Interviewer: The target is a KTSC domain-containing protein from Chitinophagaceae.

Its sequence is: MGKPVFTTKSTTIHRIDYNDKEKSMEIEFRSGNVYRYYDIPARLWKVFQLYIECEGSPGSFFNEYIKGQFTSEKIKDVNAEED

The starting antibody Fv is: VH: EVQLLESGGGLVQPGGSLRLSCAASGFTIDDNNMSWVRQAPGKGLEWVSSILPLIGTTYYADSVKGRFTISRDNSKNTLYLQMNSLRAEDTAVYYCARTRTSSDGDVTGMDVWGQGTTVTVSS VL: QAVLTQPASLSASPGASASLTCTLRSGINVGDKKIYWYQQKPGSPPQYLLRYYSDSDKQQGSGVPSRFSGSKDASANAGILLISGLQSEDEADYYCMILHDKSRVFGGGTKLTVL

Modelled complex:
């Protein structure tokens, strides 16, 4: 179980939380929407952290290496939670 | 036992080319951020280039962009630096170094260094 | 306009403390940066000492004694390497490093003399 990574410089992503036991990654977007991505290899998560450490854009990494390449589920929709 | 061993240094004329190698043992280079750092005689450390594990994203110091190329051969567990259009200011000891992401997701510094290989660019 | 500035030399007595500074260029806030420190003895490659971001986000290099510690001086916009209980073996060159603009940037180094 790892610690969440918060991004203060990304225009798209607010928080990334990787679960090593489940091999899943939760991404909270600046909208407040949260998605869970499945079968994310631990090596890919380590590279994501390093990319961010080297001042790479978290949104760019997500779009290039995660989006559309792993099964995902929207687990929070801020619009759906409003009446 | 974790080791890095650089080779391929030598004397070369300005405008020439040279390829440096860094053989790694005791760990897998594709699991680590790998870097080249150089040190001119009597001077300080200067980062040259890095390559990320897995995805292979490369970074270069402005002073070497377009002239140097970092690469790796995972089957030989070896890092390379191709140096073209060499200049006198490229004269230095060249070190390879490892940065390893910890199991907690925390990034470590360059925790393993080779002994270096000397490049001399002189007419 | 060097990105990192270190004093060229510093002297201190055995058993005393040395405070080595690494000042960031105006426009780069030390509060936003992880500060990496390396030691280099003559004829040898550098060795990693530690990284400091905050008291809750720091890392000591393997085998590095606890008398080496990092901190920041926000008013001076500087990273600090503190070496307490100085020993003759601490005589070396010390470099700071940050990640900046997708590059690793070293300071010019400080030669520490223990006398």
């Amino acid at each position: 179980m790892g610690k969440p990574v918060f991004t203060t410089k990304s225009t798209t992503i607010h928080r990334i939380d990787y679960n090593d036991k489940e091999k899943s990654m939760e991404i909270e977007f600046r909208s407040g929407n949260v998605y869970r991505y499945y079968d994310i290899p631990a090596r890919l998560w380590k590279v994501f952290q390093l990319y961010i450490e080297c001042e790479g854009s978290p949104g760019s990494f997500f779009n290039e290496y995660i989006k559309g390449q792993f099964t995902s589920e929207k687990i929070k929709d801020v619009n759906a939670e409003e009446d | 036992e974790v080791q890095l061993l650089e080779s391929g240094g030598g004397l070369v004329q300005p405008g020439g080319s040279l390829r440096l190698s860094c053989a790694a043992s005791g760990f897998t280079i594709d699991d680590n951020n790998m870097s080249w750092v150089r040190q001119a005689p009597g001077k300080g450390l200067e980062w040259v280039s890095s390559i990320l594990p897995l995805i292979g994203t490369t970074y270069y110091a402005d002073s070497v962009k377009g002239r140097f190329t970092i690469s790796r051969d995972n089957s030989k567990n070896t890092l390379y630096l191709q140096m073209n259009s060499l200049r006198a200011e490229d004269t230095a000891v060249y070190y390879c170094a490892r940065t390893r992401t910890s199991s907690d997701g925390d990034v470590t510094g360059m925790d393993v260094w080779g002994q270096g290989t000397t490049v001399t660019v002189s007419s | 306009q060097a990105v990192l500035t270190q004093p060229a030399s510093l002297s201190a007595s055995p058993g005393a403390s040395a405070s080595l500074t690494c000042t960031l260029r105006s426009g780069i806030n030390v509060g936003d940066k992880k500060i990496y420190w390396y030691q280099q003895k003559p004829g040898s490659p550098p060795q990693y000492l530690l990284r400091y971001y905050s008291d809750s986000d720091k890392q000591q290099g393997s085998g590095v004694p606890s008398r080496f510690s990092g901190s920041k001086d926000a008013s001076a916009n500087a990273g600090i390497l503190l070496i307490s209980g100085l020993q003759s073996e601490d005589e070396a060159d010390y470099y700071c490093m940050i990640l900046h603009d997708k590059s690793r940037v070293f300071g010019g180094g400080t030669k520490l003399t223990v006398l």

Designer: All the structures and binding effects here come from computation, not measurement.

Interviewer: With each chain numbered sequentially, what does light-chain Leu99Phe do?

Designer: It makes no clear predicted difference. Leucine in CDR-L3 rests against target Glu53, and phenylalanine also reaches target Cys54. That added contact brings no evident benefit, so the starting design remains the current lead.

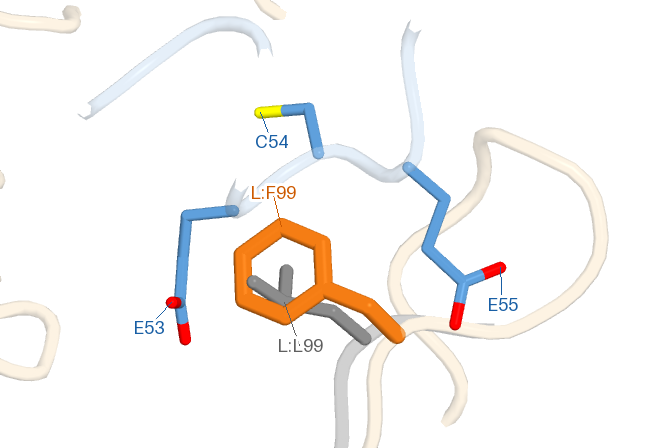
Light-chain Leu99Phe is shown with the old side chain in gray, the new one in orange, and target Glu53, Cys54 and Glu55 in blue. In every panel, a dashed line is a polar contact in that particular model; only those that persist from model to model count as bonds in the text.

Interviewer: What about heavy-chain Asp30Ile?

Designer: That is a predicted loss. This CDR-H1 aspartate makes a salt bridge and a backbone hydrogen bond to target Arg43. Isoleucine cannot pair with the positive charge, a likely cause, though the variant's binding position is too uncertain to show its contacts.

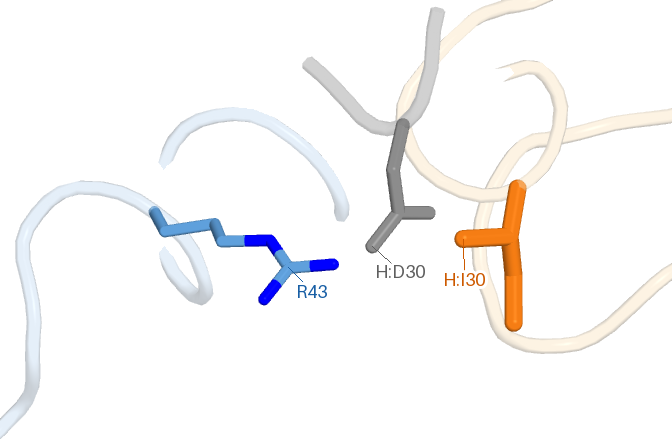
Heavy-chain Asp30Ile is shown with target Arg43.

Interviewer: How does light-chain Asp101Arg fare?

Designer: It is expected to hurt. Asp101 in CDR-L3 hydrogen-bonds to target Glu55 through its backbone. Arginine might seem a natural partner for glutamate, but the model cannot place this variant reliably, so the contacts leave the loss unexplained.

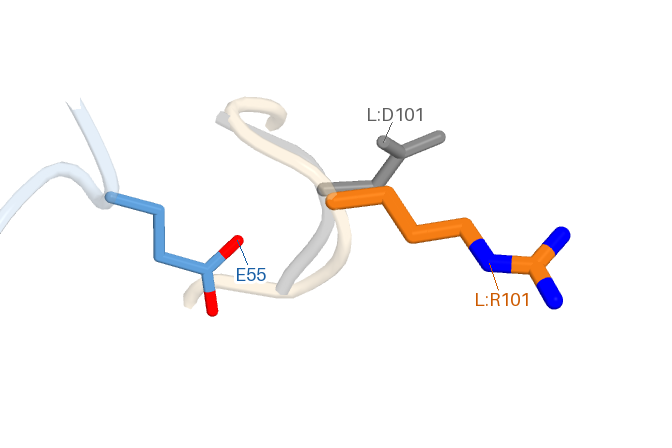
Light-chain Asp101Arg appears with target Glu55.

Interviewer: And heavy-chain Pro53Trp?

Designer: This variant is less likely to bind, by the model. The CDR-H2 proline sits against Val47 and Leu50 on a target helix. No dependable arrangement emerges with tryptophan, which may be too bulky there or may alter a loop shape that proline supports.

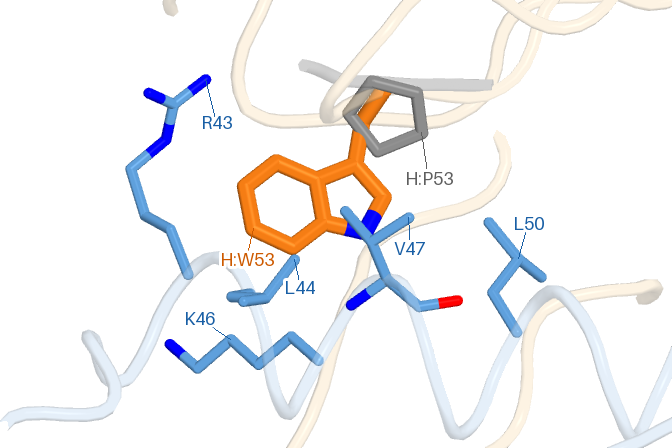
Heavy-chain Pro53Trp is laid onto the earlier design's pose, with target Arg43, Leu44, Lys46, Val47 and Leu50.

Interviewer: What happens next door, with heavy-chain Leu54Met?

Designer: Predicted binding stays about level, so leucine stays. Both side chains contact target Arg43, Leu44 and Val47, suggesting that either hydrophobic residue can fill this space. The variant also brings light-chain Asp101 near the like charge of target Glu55.

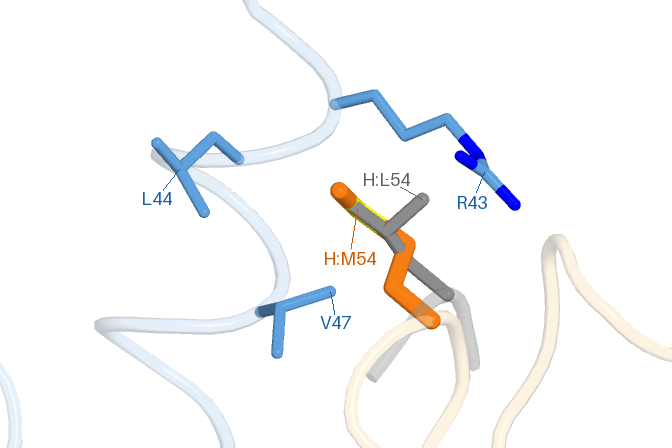
Heavy-chain Leu54Met is drawn with target Arg43, Leu44 and Val47.

Interviewer: What does heavy-chain Tyr59Met do?

Designer: It gives a predicted loss. The CDR-H2 tyrosine only grazes target Tyr51 and Cys54, and the methionine variant has no trustworthy modelled complex. Such light contacts don't explain the result, although the ring might help support the antibody's own loops.

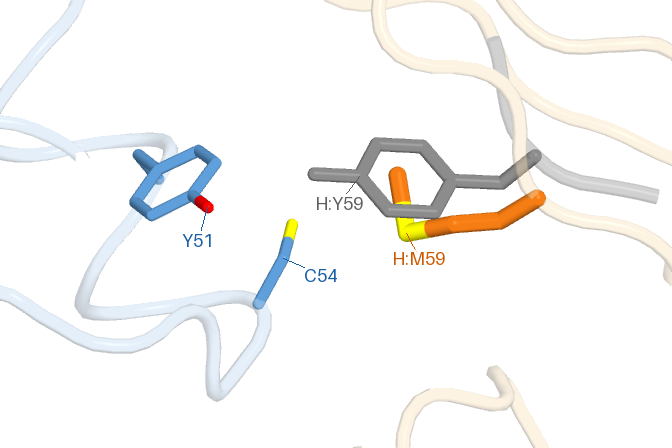
Heavy-chain Tyr59Met is shown with target Tyr51 and Cys54.

Interviewer: In CDR-H3, how about heavy-chain Gly105Gln?

Designer: The model sees little change, and the mutation is not kept. Glutamine retains glycine's backbone hydrogen bond to target Gln49, and it also lies against target Trp45 and hydrogen-bonds to it. Light-chain Leu99 picks up target Cys54 too. More contacts need not mean better predicted binding.

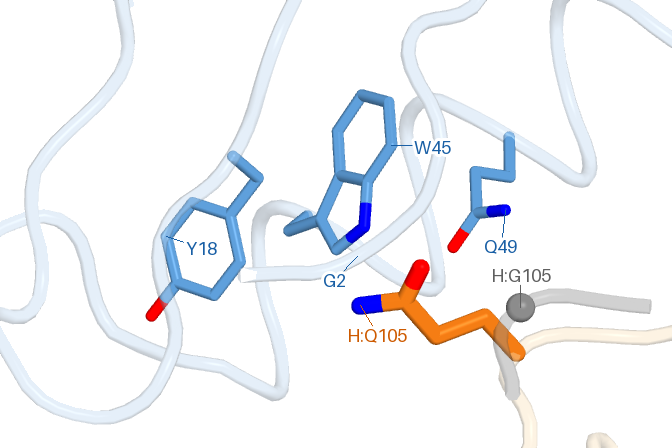
Heavy-chain Gly105Gln appears with target Gly2, Tyr18, Trp45 and Gln49.

Interviewer: What about heavy-chain Asp30Glu?

Designer: It is expected to hurt. Glutamate keeps the charge that aspartate pairs with target Arg43, but is one carbon longer, and its contacts cannot be predicted with confidence. Since isoleucine also loses, I infer that this position needs aspartate's length as well as its charge.

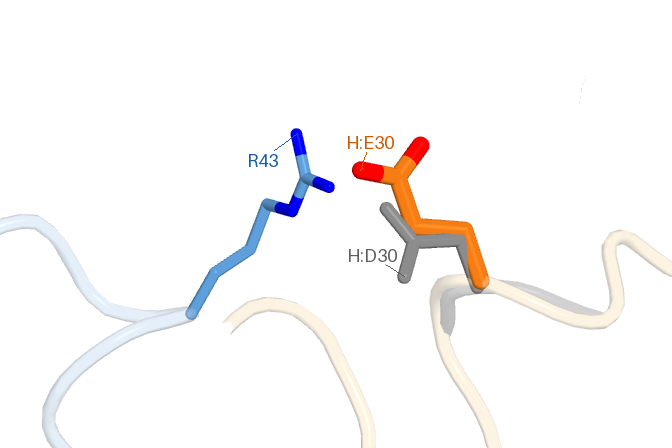
Heavy-chain Asp30Glu is drawn with target Arg43.

Interviewer: And light-chain Tyr36Arg?

Designer: That is a predicted gain, and the variant becomes the current lead. The CDR-L1 tyrosine hydrogen-bonds to target Glu53, whereas arginine forms a salt bridge with it. A positive partner probably suits that carboxylate better. Elsewhere, heavy-chain Ile55 gains contact with target Tyr51, and heavy-chain Val107 with target Gln49, which may contribute.

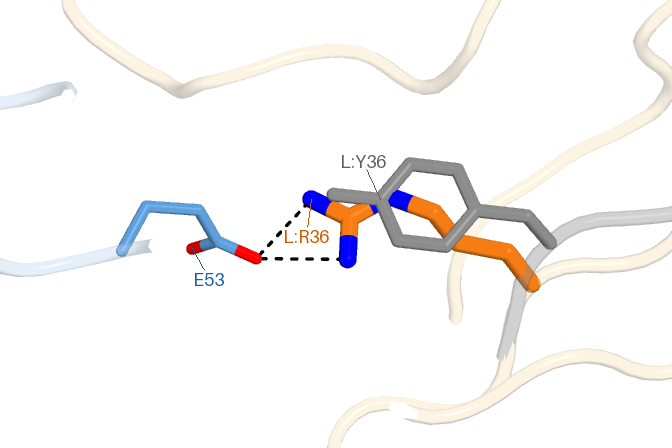
Light-chain Tyr36Arg is shown with target Glu53.

Interviewer: On that background, what does heavy-chain Ile55Tyr do?

Designer: It is roughly neutral in the prediction, so isoleucine stays. Ile55 in CDR-H2 nestles against target Val47, Tyr51, Phe61 and Tyr65. Tyrosine keeps these contacts except for Tyr51. This largely aromatic patch seems to accept a ring without rewarding it.

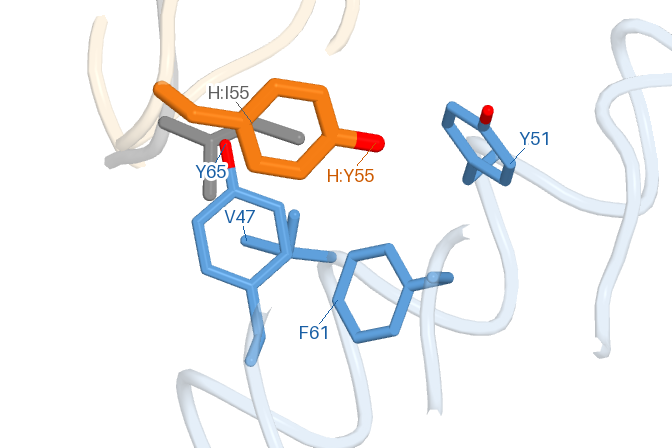
Heavy-chain Ile55Tyr appears with target Val47, Tyr51, Phe61 and Tyr65.

Interviewer: How does heavy-chain Thr101Val fare?

Designer: It brings a large predicted gain and joins light-chain Arg36 in the current lead. The CDR-H3 threonine only brushes target Lys46, Gln49 and Leu50, while valine settles against them all. Valine is about the same size but has a methyl in place of the hydroxyl. That probably suits the leucine and the carbon stretches of the lysine and glutamine.

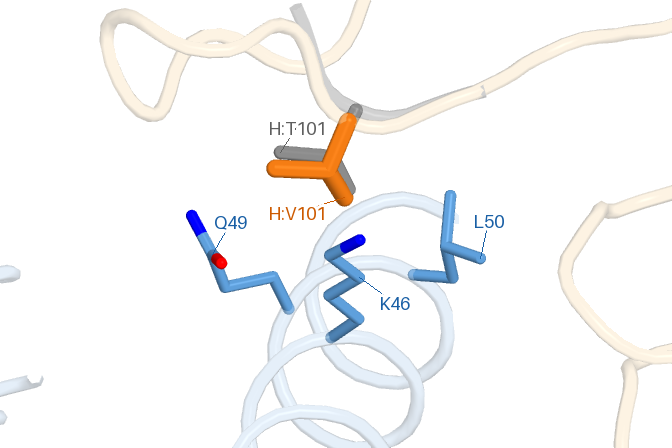
Heavy-chain Thr101Val is drawn with target Lys46, Gln49 and Leu50.

Interviewer: What about light-chain Leu99Ile?

Designer: It is expected to help, and it is carried into the current lead. Leucine at this stage makes only glancing contact with target Glu53, Cys54 and Glu55, whereas isoleucine fits closely against them. Phenylalanine is neutral in the starting design, so the benefit may come from branching nearer the backbone rather than from bulk, though the backgrounds differ.

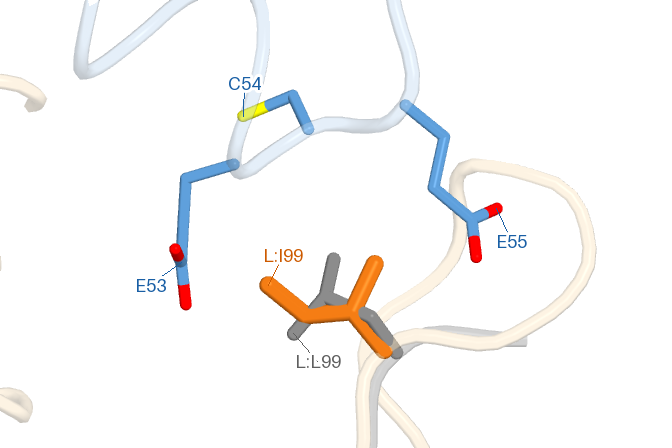
Light-chain Leu99Ile is shown with target Glu53, Cys54 and Glu55.

Interviewer: And heavy-chain Gly105Asn?

Designer: The prediction hardly moves, so glycine stays. The backbone hydrogen bond to target Gln49 gives way to packing against target Gly2 and Gln49 and a hydrogen bond to Trp45. As with glutamine, an amide side chain appears to fit here without offering an advantage.

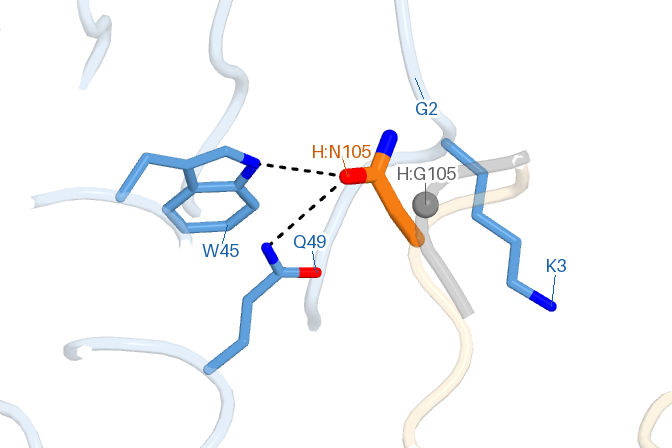
Heavy-chain Gly105Asn appears with target Gly2, Lys3, Trp45 and Gln49.

Interviewer: What happens with light-chain Lys34Tyr?

Designer: The variant is far less likely to bind, by the model. The CDR-L1 lysine forms a salt bridge with target Glu53, while tyrosine finds no lasting contact with the target. Losing that charge pair is the likely cause, and light-chain Arg36 apparently cannot make up for it.

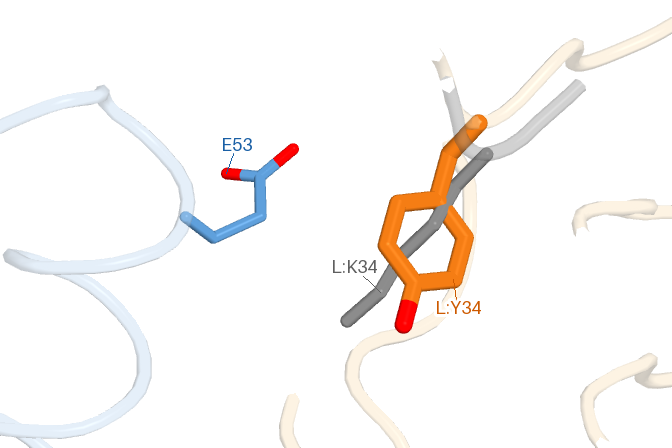
Light-chain Lys34Tyr is drawn with target Glu53.

Interviewer: How about heavy-chain Thr99Trp?

Designer: That is a predicted loss. Threonine in CDR-H3 only skims target Leu50, and tryptophan does no more. Light-chain Lys34 gains packing with target Glu53, and light-chain Arg104 with target Cys54, but heavy-chain Val107 loses its contact with target Leu50. The large ring may be disturbing its neighbours.

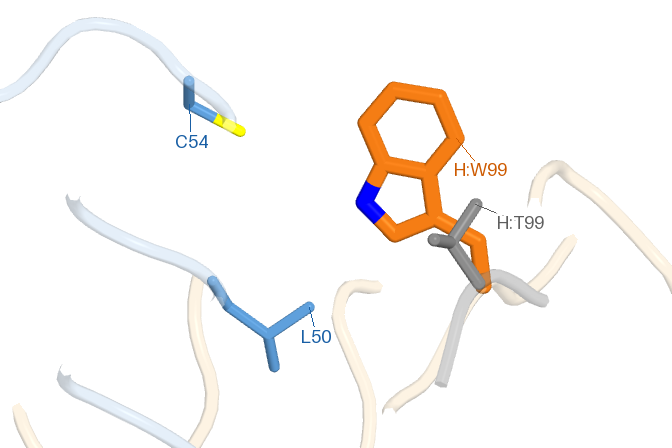
Heavy-chain Thr99Trp is shown with target Leu50 and Cys54.

Interviewer: What does heavy-chain Val107Tyr do?

Designer: It is expected to hurt a great deal. This CDR-H3 valine lies against target Gln49, Leu50 and Glu53. Tyrosine keeps those contacts and adds hydrogen bonds to the backbone of Gln49 and Leu50, while heavy-chain Leu54 gains target Leu44. However, heavy-chain Ile55 loses target Tyr51, heavy-chain Val101 loses target Gln49, and the salt bridge between heavy-chain Asp106 and target Lys3 disappears. Making room for the ring seems to cost more than the new bonds return.

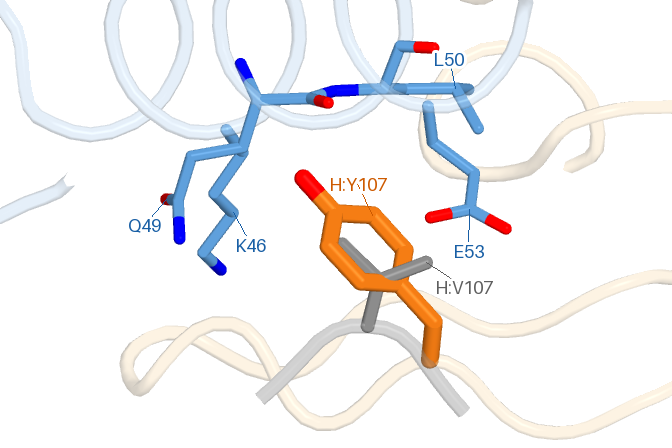
Heavy-chain Val107Tyr appears with target Lys46, Gln49, Leu50 and Glu53.

Interviewer: Which design ranks best overall?

Designer: The one combining light-chain Tyr36Arg, heavy-chain Thr101Val and light-chain Leu99Ile. By the model, it is far more likely to bind than the starting design, and its interface is predicted with confidence.

Its sequence is: VH: EVQLLESGGGLVQPGGSLRLSCAASGFTIDDNNMSWVRQAPGKGLEWVSSILPLIGTTYYADSVKGRFTISRDNSKNTLYLQMNSLRAEDTAVYYCARTRVSSDGDVTGMDVWGQGTTVTVSS VL: QAVLTQPASLSASPGASASLTCTLRSGINVGDKKIRWYQQKPGSPPQYLLRYYSDSDKQQGSGVPSRFSGSKDASANAGILLISGLQSEDEADYYCMIIHDKSRVFGGGTKLTVL

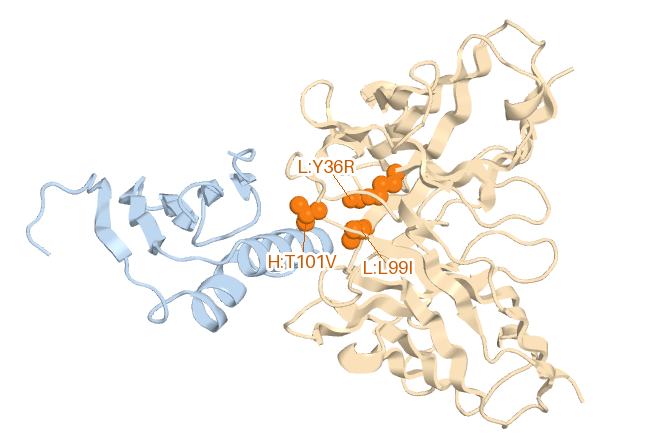
The whole final complex is shown with the target in pale blue, the binder in pale orange, and the side chains that differ from the start as orange spheres.

Interviewer: So what does this target want from a binder?

Designer: The predictions favor a hydrophobic centre flanked by matching charges. In the centre, heavy-chain Asn33, Leu52, Pro53, Leu54 and Ile55 cover the helical surface around target Val47, Leu50 and Tyr51. Compact valines at heavy-chain positions 101 and 107 suit the area around target Gln49 and Leu50.

On one flank, heavy-chain Asp30 and Asp31 pair with target Arg43, and position 30 prefers aspartate even to glutamate. On the other, positive light-chain residues are favored: Lys34 and Arg36 for target Glu53, and Lys33 for target Glu55. Light-chain Ile99 fits alongside, while the backbones of light-chain Asp101 and Lys102 hydrogen-bond to Glu55. Heavy-chain Asp106 adds a charge pair with target Lys3.

The mutations tried at heavy-chain positions 54, 55 and 105 change little. The predictions argue against large aromatics at heavy-chain positions 53, 99 and 107, against giving up the salt bridges to target Arg43 or Glu53, and against heavy-chain Tyr59Met and light-chain Asp101Arg.